# A minibinder for an Archangium hemerythrin-like protein

The target, a hemerythrin-like domain-containing protein from Archangium, possibly one domain of it: MDPIELLTRQHEEAEALFQRVAVASGDEKTHLFRRLAYLLTLHTQLEERFFYPEVKLAETSDLIQHSYDDHAEAKALISQLLHLEVGDMQFEPALISLRESVEAHVAEERSVLFPQVRRLLSAEHLLRLGHELERGVNELTQPGALPAVSHDSQLGAI

The starting design, a 70-residue minibinder: SDLLELGIAYYFLARDDPDNAEEYIERFIKVLLKVDEDSEDAEELRNHFEVLKEKFGEDKVMEIFERLRR

The two are predicted to dock like this:
């Protein structure tokens, strides 16, 4: 799969979950937020371990540093929200802050970073990166499983 | 499942912030101890737990586990 298409689908899945969390209540809201927290933390792991290192160039370096900073902000808000009951008065303001932070980050990636990546990397390099991201998803979701064919053992060693 | 996803979220948070991971590891272990130990979810969380032991040191992680199990 194209690496940018893979990441964009994850962005779209997260946005759908933000909407579902926003309108849910009680136990359903808790369950949906935990699923959202899982998807967001998986997504940041995938980007930080497999995508950003491959696309960090002189031209993208500042954007990628900003992306790491955005991820740190989002993860802090995820941690805060996981410590709150959904009925806590602070849950909704924190959820809104998380959503705004993620949406701004996603918009920057889709409008600035991803177009630069397509311009700067060859089609062959993008194809290889897409295969690495697919492998990365499998490794991140199935830790301890032996990879069938792998030349990158970052996930398998961790 | 809901507990599985919570546990995995804490697992990823621990890996993303290794210098401050102890709190996330504690929270992961609390989830591991709550899940039905005979479930597929528990088996998956135990696989994640093995990775945490390898990455952060088995003795350190097991000390936290034994403290929380008591």
């Amino acid at each position: 799969m194209d690496p940018i298409e893979l990441l964009t689908r994850q962005h779209e899945e997260a946005e759908a979950l933000f909407q579902r969390v926003a309108v849910a209540s009680g136990d359903e809201k808790t369950h949906l937020f935990r699923r959202l927290a899982y998807l967001l933390t998986l997504h940041t792991q995938l980007e930080e371990r497999f995508f950003y290192p491959e696309v960090k160039l002189a031209e993208t370096s500042d954007l990628i540093q900003h992306s790491y900073d955005d991820h740190a902000e989002a993860k802090a808000l995820i941690s805060q929200l996981l410590h709150l009951e959904v009925g806590d008065m602070q849950f909704e303001p924190a959820l809104i802050s998380l959503r705004e932070s993620v949406e701004a980050h996603v918009a920057e990636e889709r409008s600035v970073l991803f177009p630069q990546v397509r311009r700067l990397l060859s089609a062959e390099h993008l194809l290889r990166l897409g295969h690495e991201l697919e492998r990365g998803v499998n490794e991140l979701t199935q830790p301890g499983a032996l990879p069938a064919v792998s030349h990158d053992s970052q996930l398998g060693a961790i | 499942s809901d507990l599985l996803e919570l546990g995995i979220a804490y697992y990823f948070l621990a890996r993303d912030d290794p210098d401050n991971a102890e709190e996330y590891i504690e929270r992961f272990i609390k989830v591991l101890l709550k899940v039905d130990e005979d479930s597929e979810d528990a088996e998956e969380l135990r696989n994640h737990f093995e990775v945490l032991k390898e990455k952060f040191g088995e003795d350190k992680v097991m000390e936290i586990f034994e403290r929380l199990r008591r």

The site is mostly helical. The binder's first helix runs from target H31, R34 and R35 past Y38 and T41 to Q45 and K75. Its second helix meets target S79 and H83, and its third reaches a target loop at P143.

All structures and binding outcomes here come from computation, with nothing measured. Each step tests swaps on the working design, the best so far.

## The outer helices

Q: Binder E44, in helix 3, only grazes target T141. What does E44->I do?

A: The swap is predicted to boost binding and enters the working design. Isoleucine also just brushes T141, but binder H48 gains a hydrogen bond to the backbone of target L140, while binder L6 loses contact with target L82. The benefit may be indirect, through how helix 3 settles.

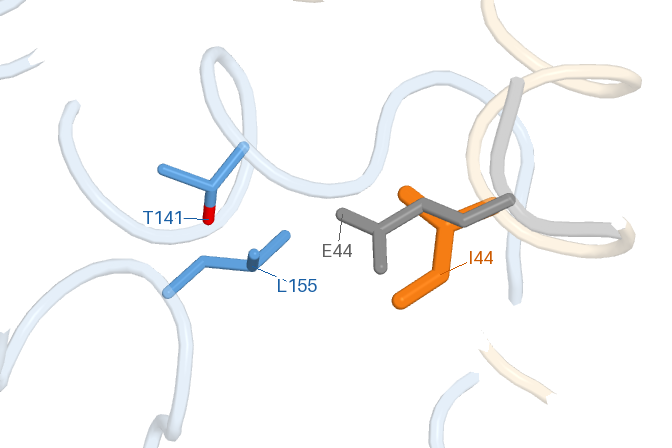
E44->I near target T141 and L155, with the old side chain gray, the new one orange and target residues blue. Each close-up shows one of several predicted models, with close polar atoms joined by dashes; the description keeps to bonds found in a majority of the models.

Q: Binder R27, in helix 2, lies against target H83 and hydrogen-bonds to it. How does R27->Y fare?

A: Predicted binding is weaker, so arginine stays. Tyrosine still touches H83, but the hydrogen bond disappears, as does the one from binder E23. Contact alone apparently cannot replace these polar links.

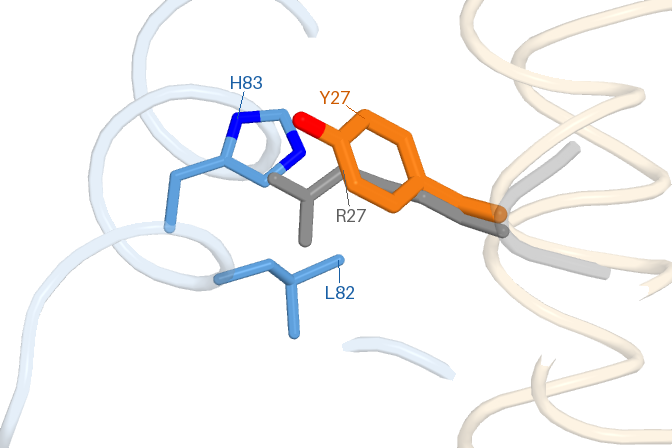
R27->Y beside target L82 and H83.

## The middle of helix 1

Q: Binder L6 rests on target R34, and binder L13 on target T41, K75 and S79. What follows from L6->Q + L13->W?

A: The pair is predicted to bind far worse and is dropped. Q6 still meets R34, while W13 hydrogen-bonds to T41 and leans on target I78 and L82. The binder shifts, and its D2 loses the salt bridge to R34. The bulky ring may force that move, but neither swap is tested alone.

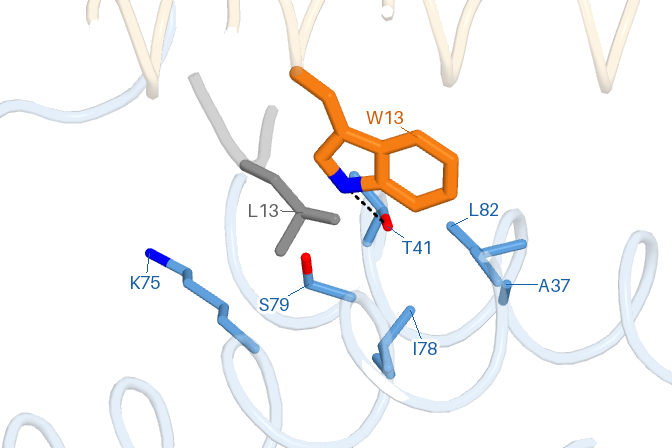
L13->W among target T41, K75, I78, S79 and L82.

Q: What about L6->R alone, at that same contact with target R34?

A: The design is far less likely to bind, by the model, which finds no reliable placement for it. A positive charge beside R34 may be repelled. Leucine stays.

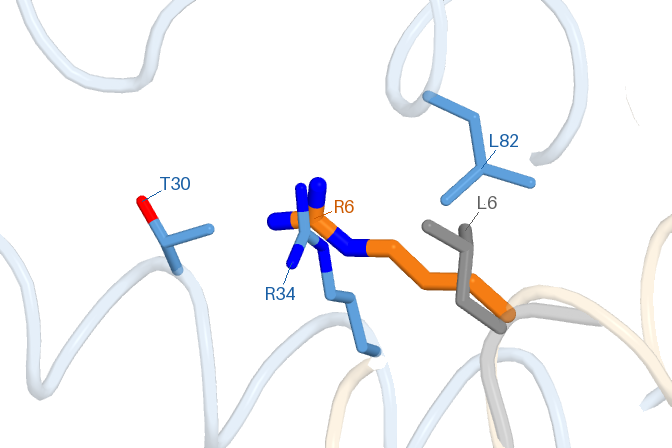
L6->R near target T30, R34 and L82, with the variant laid onto the earlier pose.

## A binder loop and helix 3

Q: Binder E37 sits in a loop with no lasting target contact. Does E37->P matter?

A: Predicted binding is about the same, and the swap is not kept. Proline makes no steady contact either, and the loop seems to tolerate its rigidity.

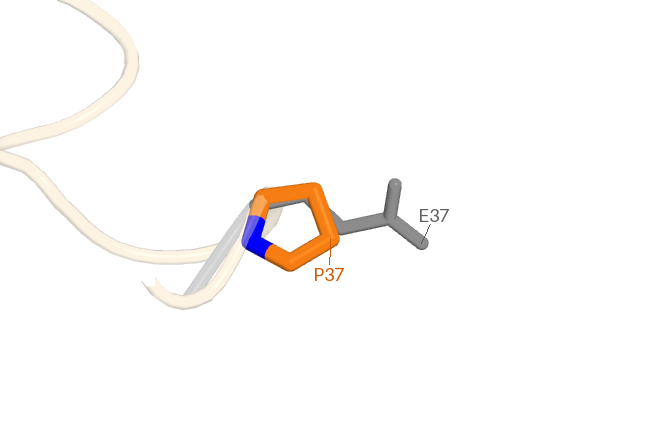
E37->P, with no target residue close enough to draw.

Q: Binder V51, in helix 3, sits against target P143. What happens with V51->G?

A: This is predicted to diminish binding, so valine remains. Glycine loses P143, and binder H48 loses its bond to target L140, although binder L6 regains target L82. Removing the side chain probably costs both a nonpolar contact and some helix stability.

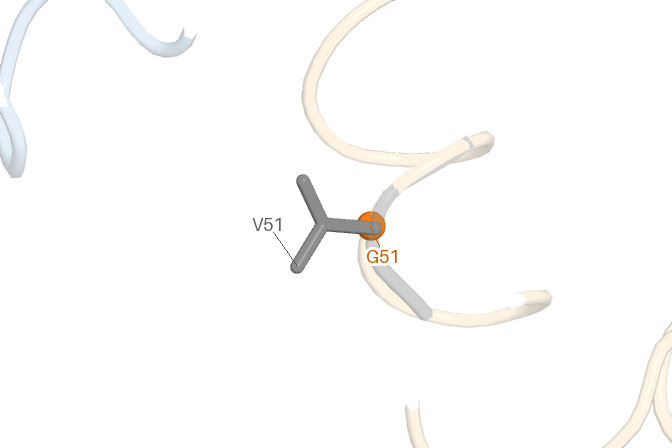
V51->G, with the old binder laid onto the new pose and no target residue close enough to draw.

## Around target L140

Q: Binder F12 nestles among target T41, L42, Q45 and L140. Binder H48 bonds to the L140 backbone and touches target T141 and P143. What comes of F12->L + H48->L?

A: The variant is predicted to bind much more weakly and is set aside. L12 keeps those neighbours and adds a backbone hydrogen bond to Q45, but L48 retains only P143. Binder A9 also leaves target A37, and binder D16 loses its bond to Q45. Poorer filling at 12, lost hydrogen bonding at 48, or both could be responsible.

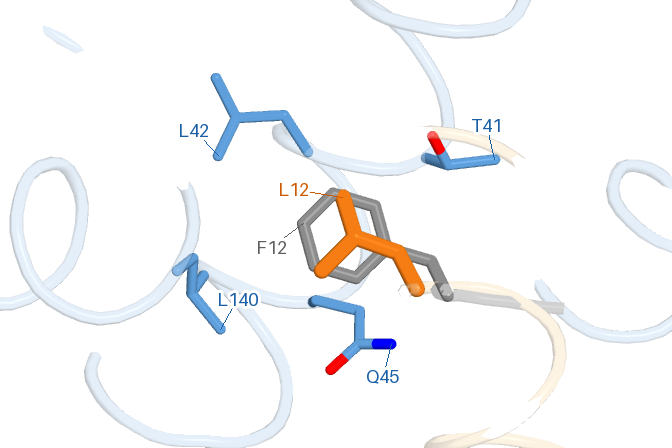
F12->L among target T41, L42, Q45 and L140.

## Along helix 2

Q: Binder V31 has no regular partner on the target. What does V31->T change?

A: Predicted binding hardly moves, and valine stays. Threonine is similar in shape and likewise makes no steady contact.

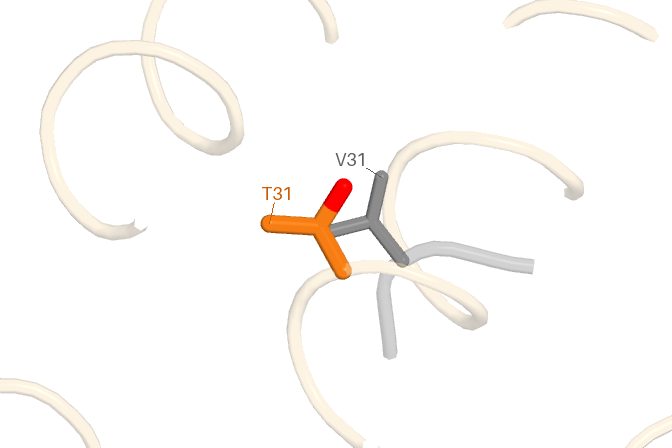
V31->T, with no target residue near enough to show.

Q: Binder E23 touches target H83 and hydrogen-bonds to it. How about E23->H?

A: The design is predicted to bind about as well, and the swap is not adopted. The pose shifts, yet histidine preserves both the contact and the bond. Hydrogen bonding may count for more here than negative charge.

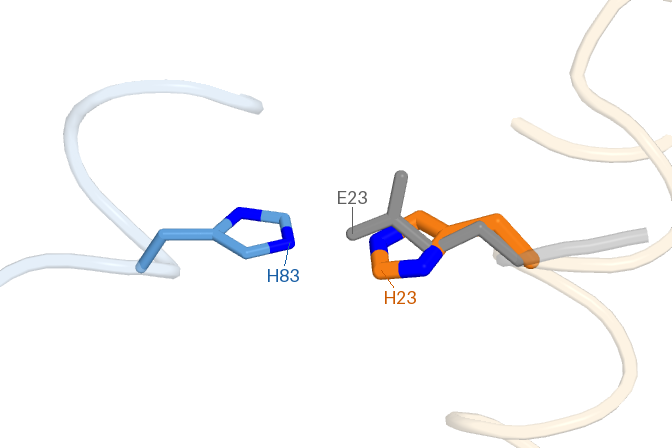
E23->H beside target H83.

## The length of helix 1

Q: Binder A9 sits against target A37. What is the effect of A9->E?

A: Predicted binding is far weaker, with no dependable pose, so alanine stays. Glutamate probably pushes a long, charged side chain into a tight, largely nonpolar space.

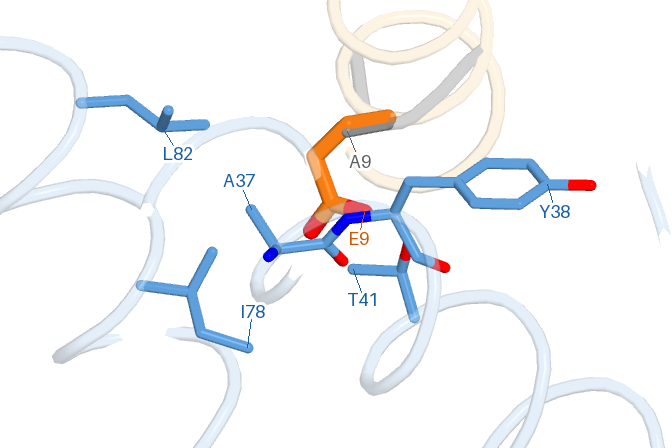
A9->E near target A37, Y38, T41, I78 and L82, with the variant laid onto the earlier pose.

Q: Binder D2 touches target H31 and R34, forming a salt bridge with the arginine. Where does D2->Y lead?

A: It is predicted to diminish binding sharply and is discarded. Tyrosine keeps only H31, and binder H48 loses its bond to target L140. Added contacts, including binder E5 with R34 and binder L6 with target L82, do not compensate. The missing charge pair is the likely cost.

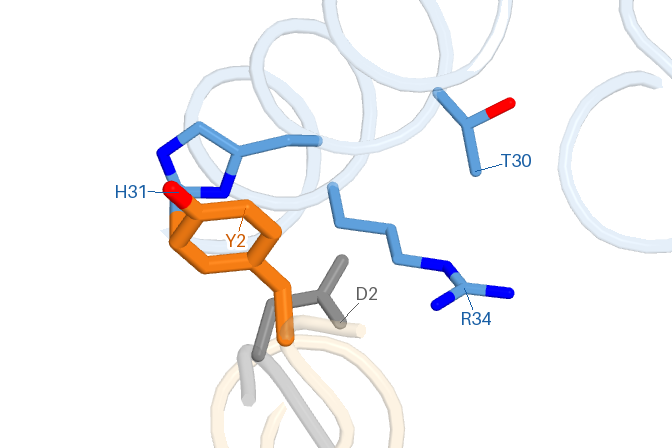
D2->Y near target T30, H31 and R34.

Q: Binder R15 lies close to target R49, another positive residue. What does R15->L bring?

A: The design is predicted to bind more tightly, and L15 is carried forward alongside I44. Leucine only skims target Q45, so the gain probably comes from removing repulsion.

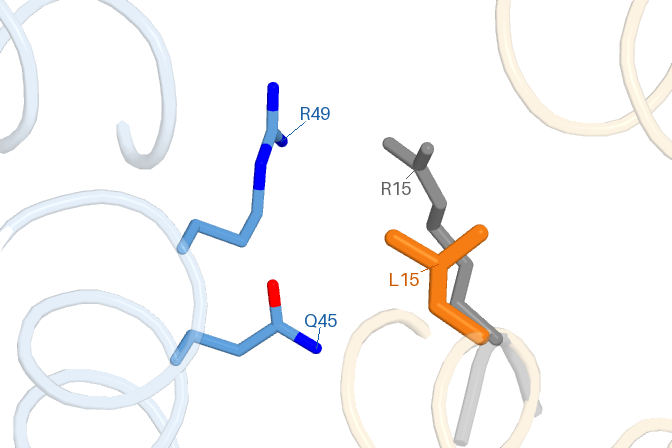
R15->L near target Q45 and R49.

Q: Binder D2 touches target H31 and pairs with target R34. Binder D16 hydrogen-bonds to target Q45 and forms a salt bridge with target K75, close to the like charge of target E48. What about D2->Q + D16->E?

A: Together they are predicted to bind far worse, and neither is kept. E16 retains its links to Q45 and K75 and adds a hydrogen bond to target T44. Q2 touches only H31. The lost R34 salt bridge echoes the tyrosine result, though E16 may share the blame.

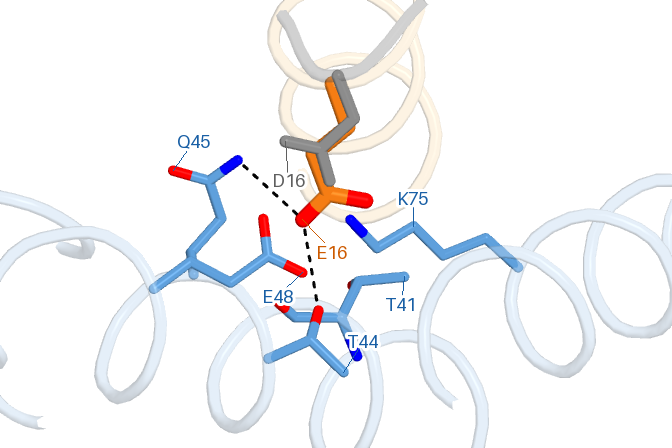
D16->E among target T41, T44, Q45, E48 and K75.

Q: Binder E5 lies against target R35 and Y38, with a salt bridge to R35. How does E5->L do?

A: By the model, the design is much less likely to bind, so the swap is rejected. Leucine touches both residues but cannot form the salt bridge, and binder H48 loses its bond to target L140. This arginine-rich patch appears to favor an acidic partner.

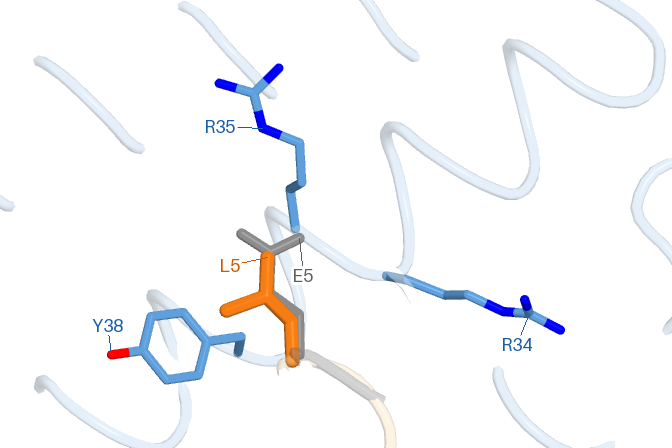
E5->L beside target R34, R35 and Y38.

## Helix 2 away from the target

Q: Binder K34 makes no sustained contact with the target. What does K34->S do?

A: Predicted binding is essentially unchanged, and lysine remains. Serine also stays clear of the interface, which probably explains the indifference.

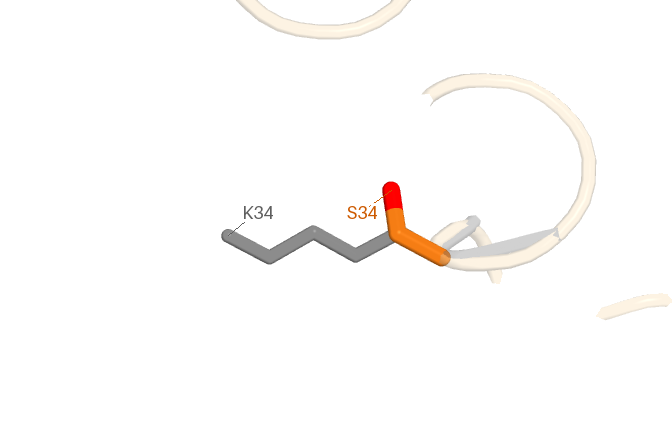
K34->S, with the old binder laid onto the new pose and no target residue close enough to draw.

## Target K75 and the P143 loop

Q: Binder D16 links to target Q45 and K75, while binder N47, in helix 3, rests on target P143. What follows from D16->E + N47->D?

A: The pair is predicted to bind far more weakly and is dropped. E16 keeps the K75 salt bridge but hydrogen-bonds to target T44 in place of Q45. D47 scarcely reaches P143, and binder H48 loses its bond to target L140. Both steps containing E16 fare poorly, which casts suspicion on the longer side chain without isolating it.

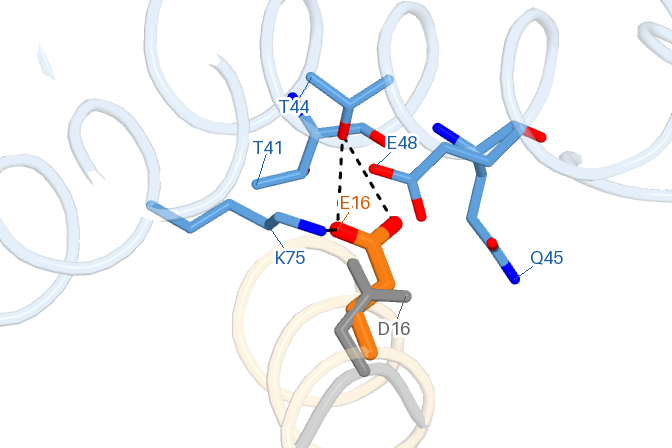
D16->E near target T41, T44, Q45, E48 and K75.

Q: Back at binder V51, which contacts target P143, what happens with V51->W?

A: Predicted binding is weaker, and valine is retained. Tryptophan reaches both P143 and target G144, but the bond from binder H48 to target L140 vanishes, as it does with glycine. A medium-sized side chain may best hold helix 3 in position.

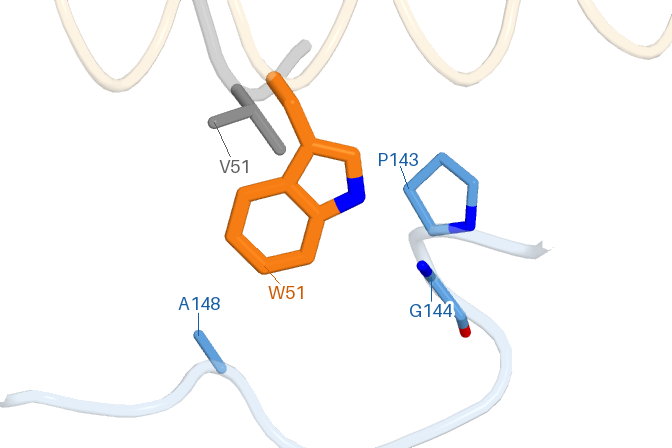
V51->W beside target P143, G144 and A148.

## Helix 1 from target R34 to L82

Q: Binder L3 just brushes target R34. What is the result of L3->R?

A: The variant is about as likely to bind, by the model, and is not kept. Arginine makes no steady target contact, so its charge can presumably point into solvent.

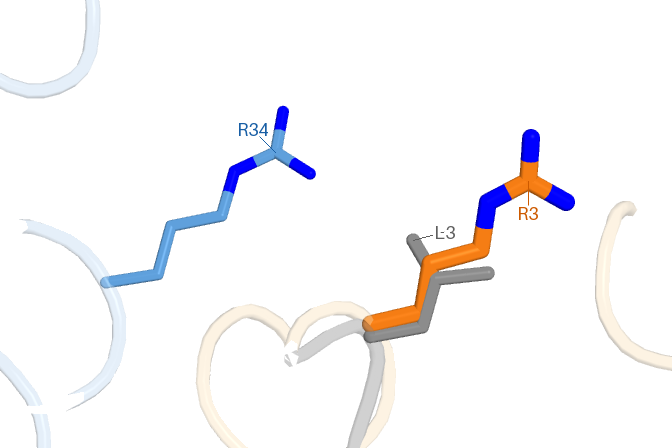
L3->R near target R34.

Q: Binder E5 touches target Y38 and pairs with target R35, and binder Y10 rests on target L82. What do we get from E5->D + Y10->W?

A: This combination is predicted to bind better, and both swaps join the working design. D5 keeps Y38 and the R35 salt bridge while also contacting target R34. W10 spans L82 and target H83. A shorter acid and a broader ring may each fit more closely, but their contributions cannot be separated.

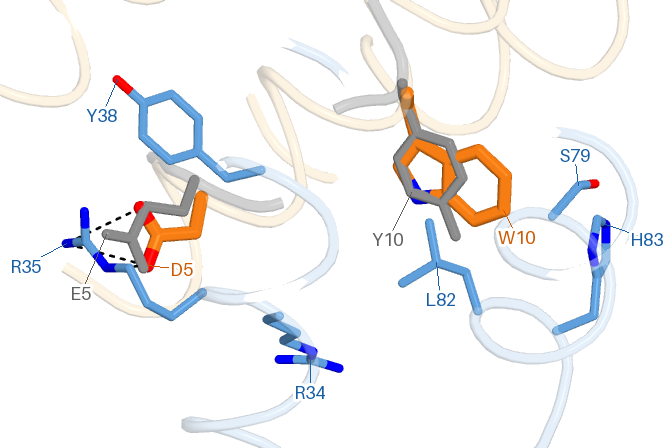
E5->D + Y10->W near target R34, R35, Y38, S79, L82 and H83.

## What this target wants

The best design overall carries E5->D + Y10->W + R15->L + E44->I. It is predicted to bind far better than the start, with a confidently modelled interface.

Its sequence: SDLLDLGIAWYFLALDDPDNAEEYIERFIKVLLKVDEDSEDAEILRNHFEVLKEKFGEDKVMEIFERLRR

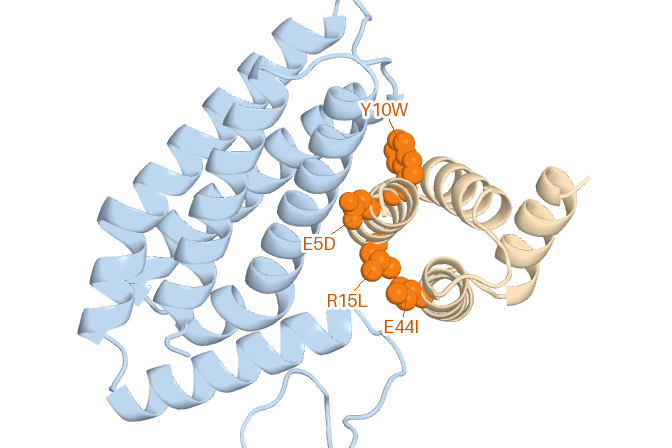
The final complex, with the target pale blue, the binder pale orange and side chains that differ from the start as orange spheres.

The predictions favor a first helix with acids at binder positions 2 and 5, facing target R34 and R35. They favor leucine at binder 6, a small residue at 9 and an uncharged one at 15, near target R49. Binder W10, F12 and L13 supply nonpolar contacts, and binder D16 links target Q45 and K75, though these positions are tested only in pairs.

In helix 2, the model prefers hydrogen-bonding partners for target H83: arginine at binder 27, and glutamate or histidine at 23. In helix 3, it favors binder I44, a medium-sized V51 against target P143, and H48 bonded to the target L140 backbone, a bond missing from several variants predicted to bind worse.

The predictions argue against losing the salt bridges to the target's arginines, placing positive charge against those arginines, burying charge at binder 9, or putting glycine or tryptophan at binder 51. The swaps tried at binder 3, 31, 34 and 37, which make little or no target contact, leave predicted binding much as it is.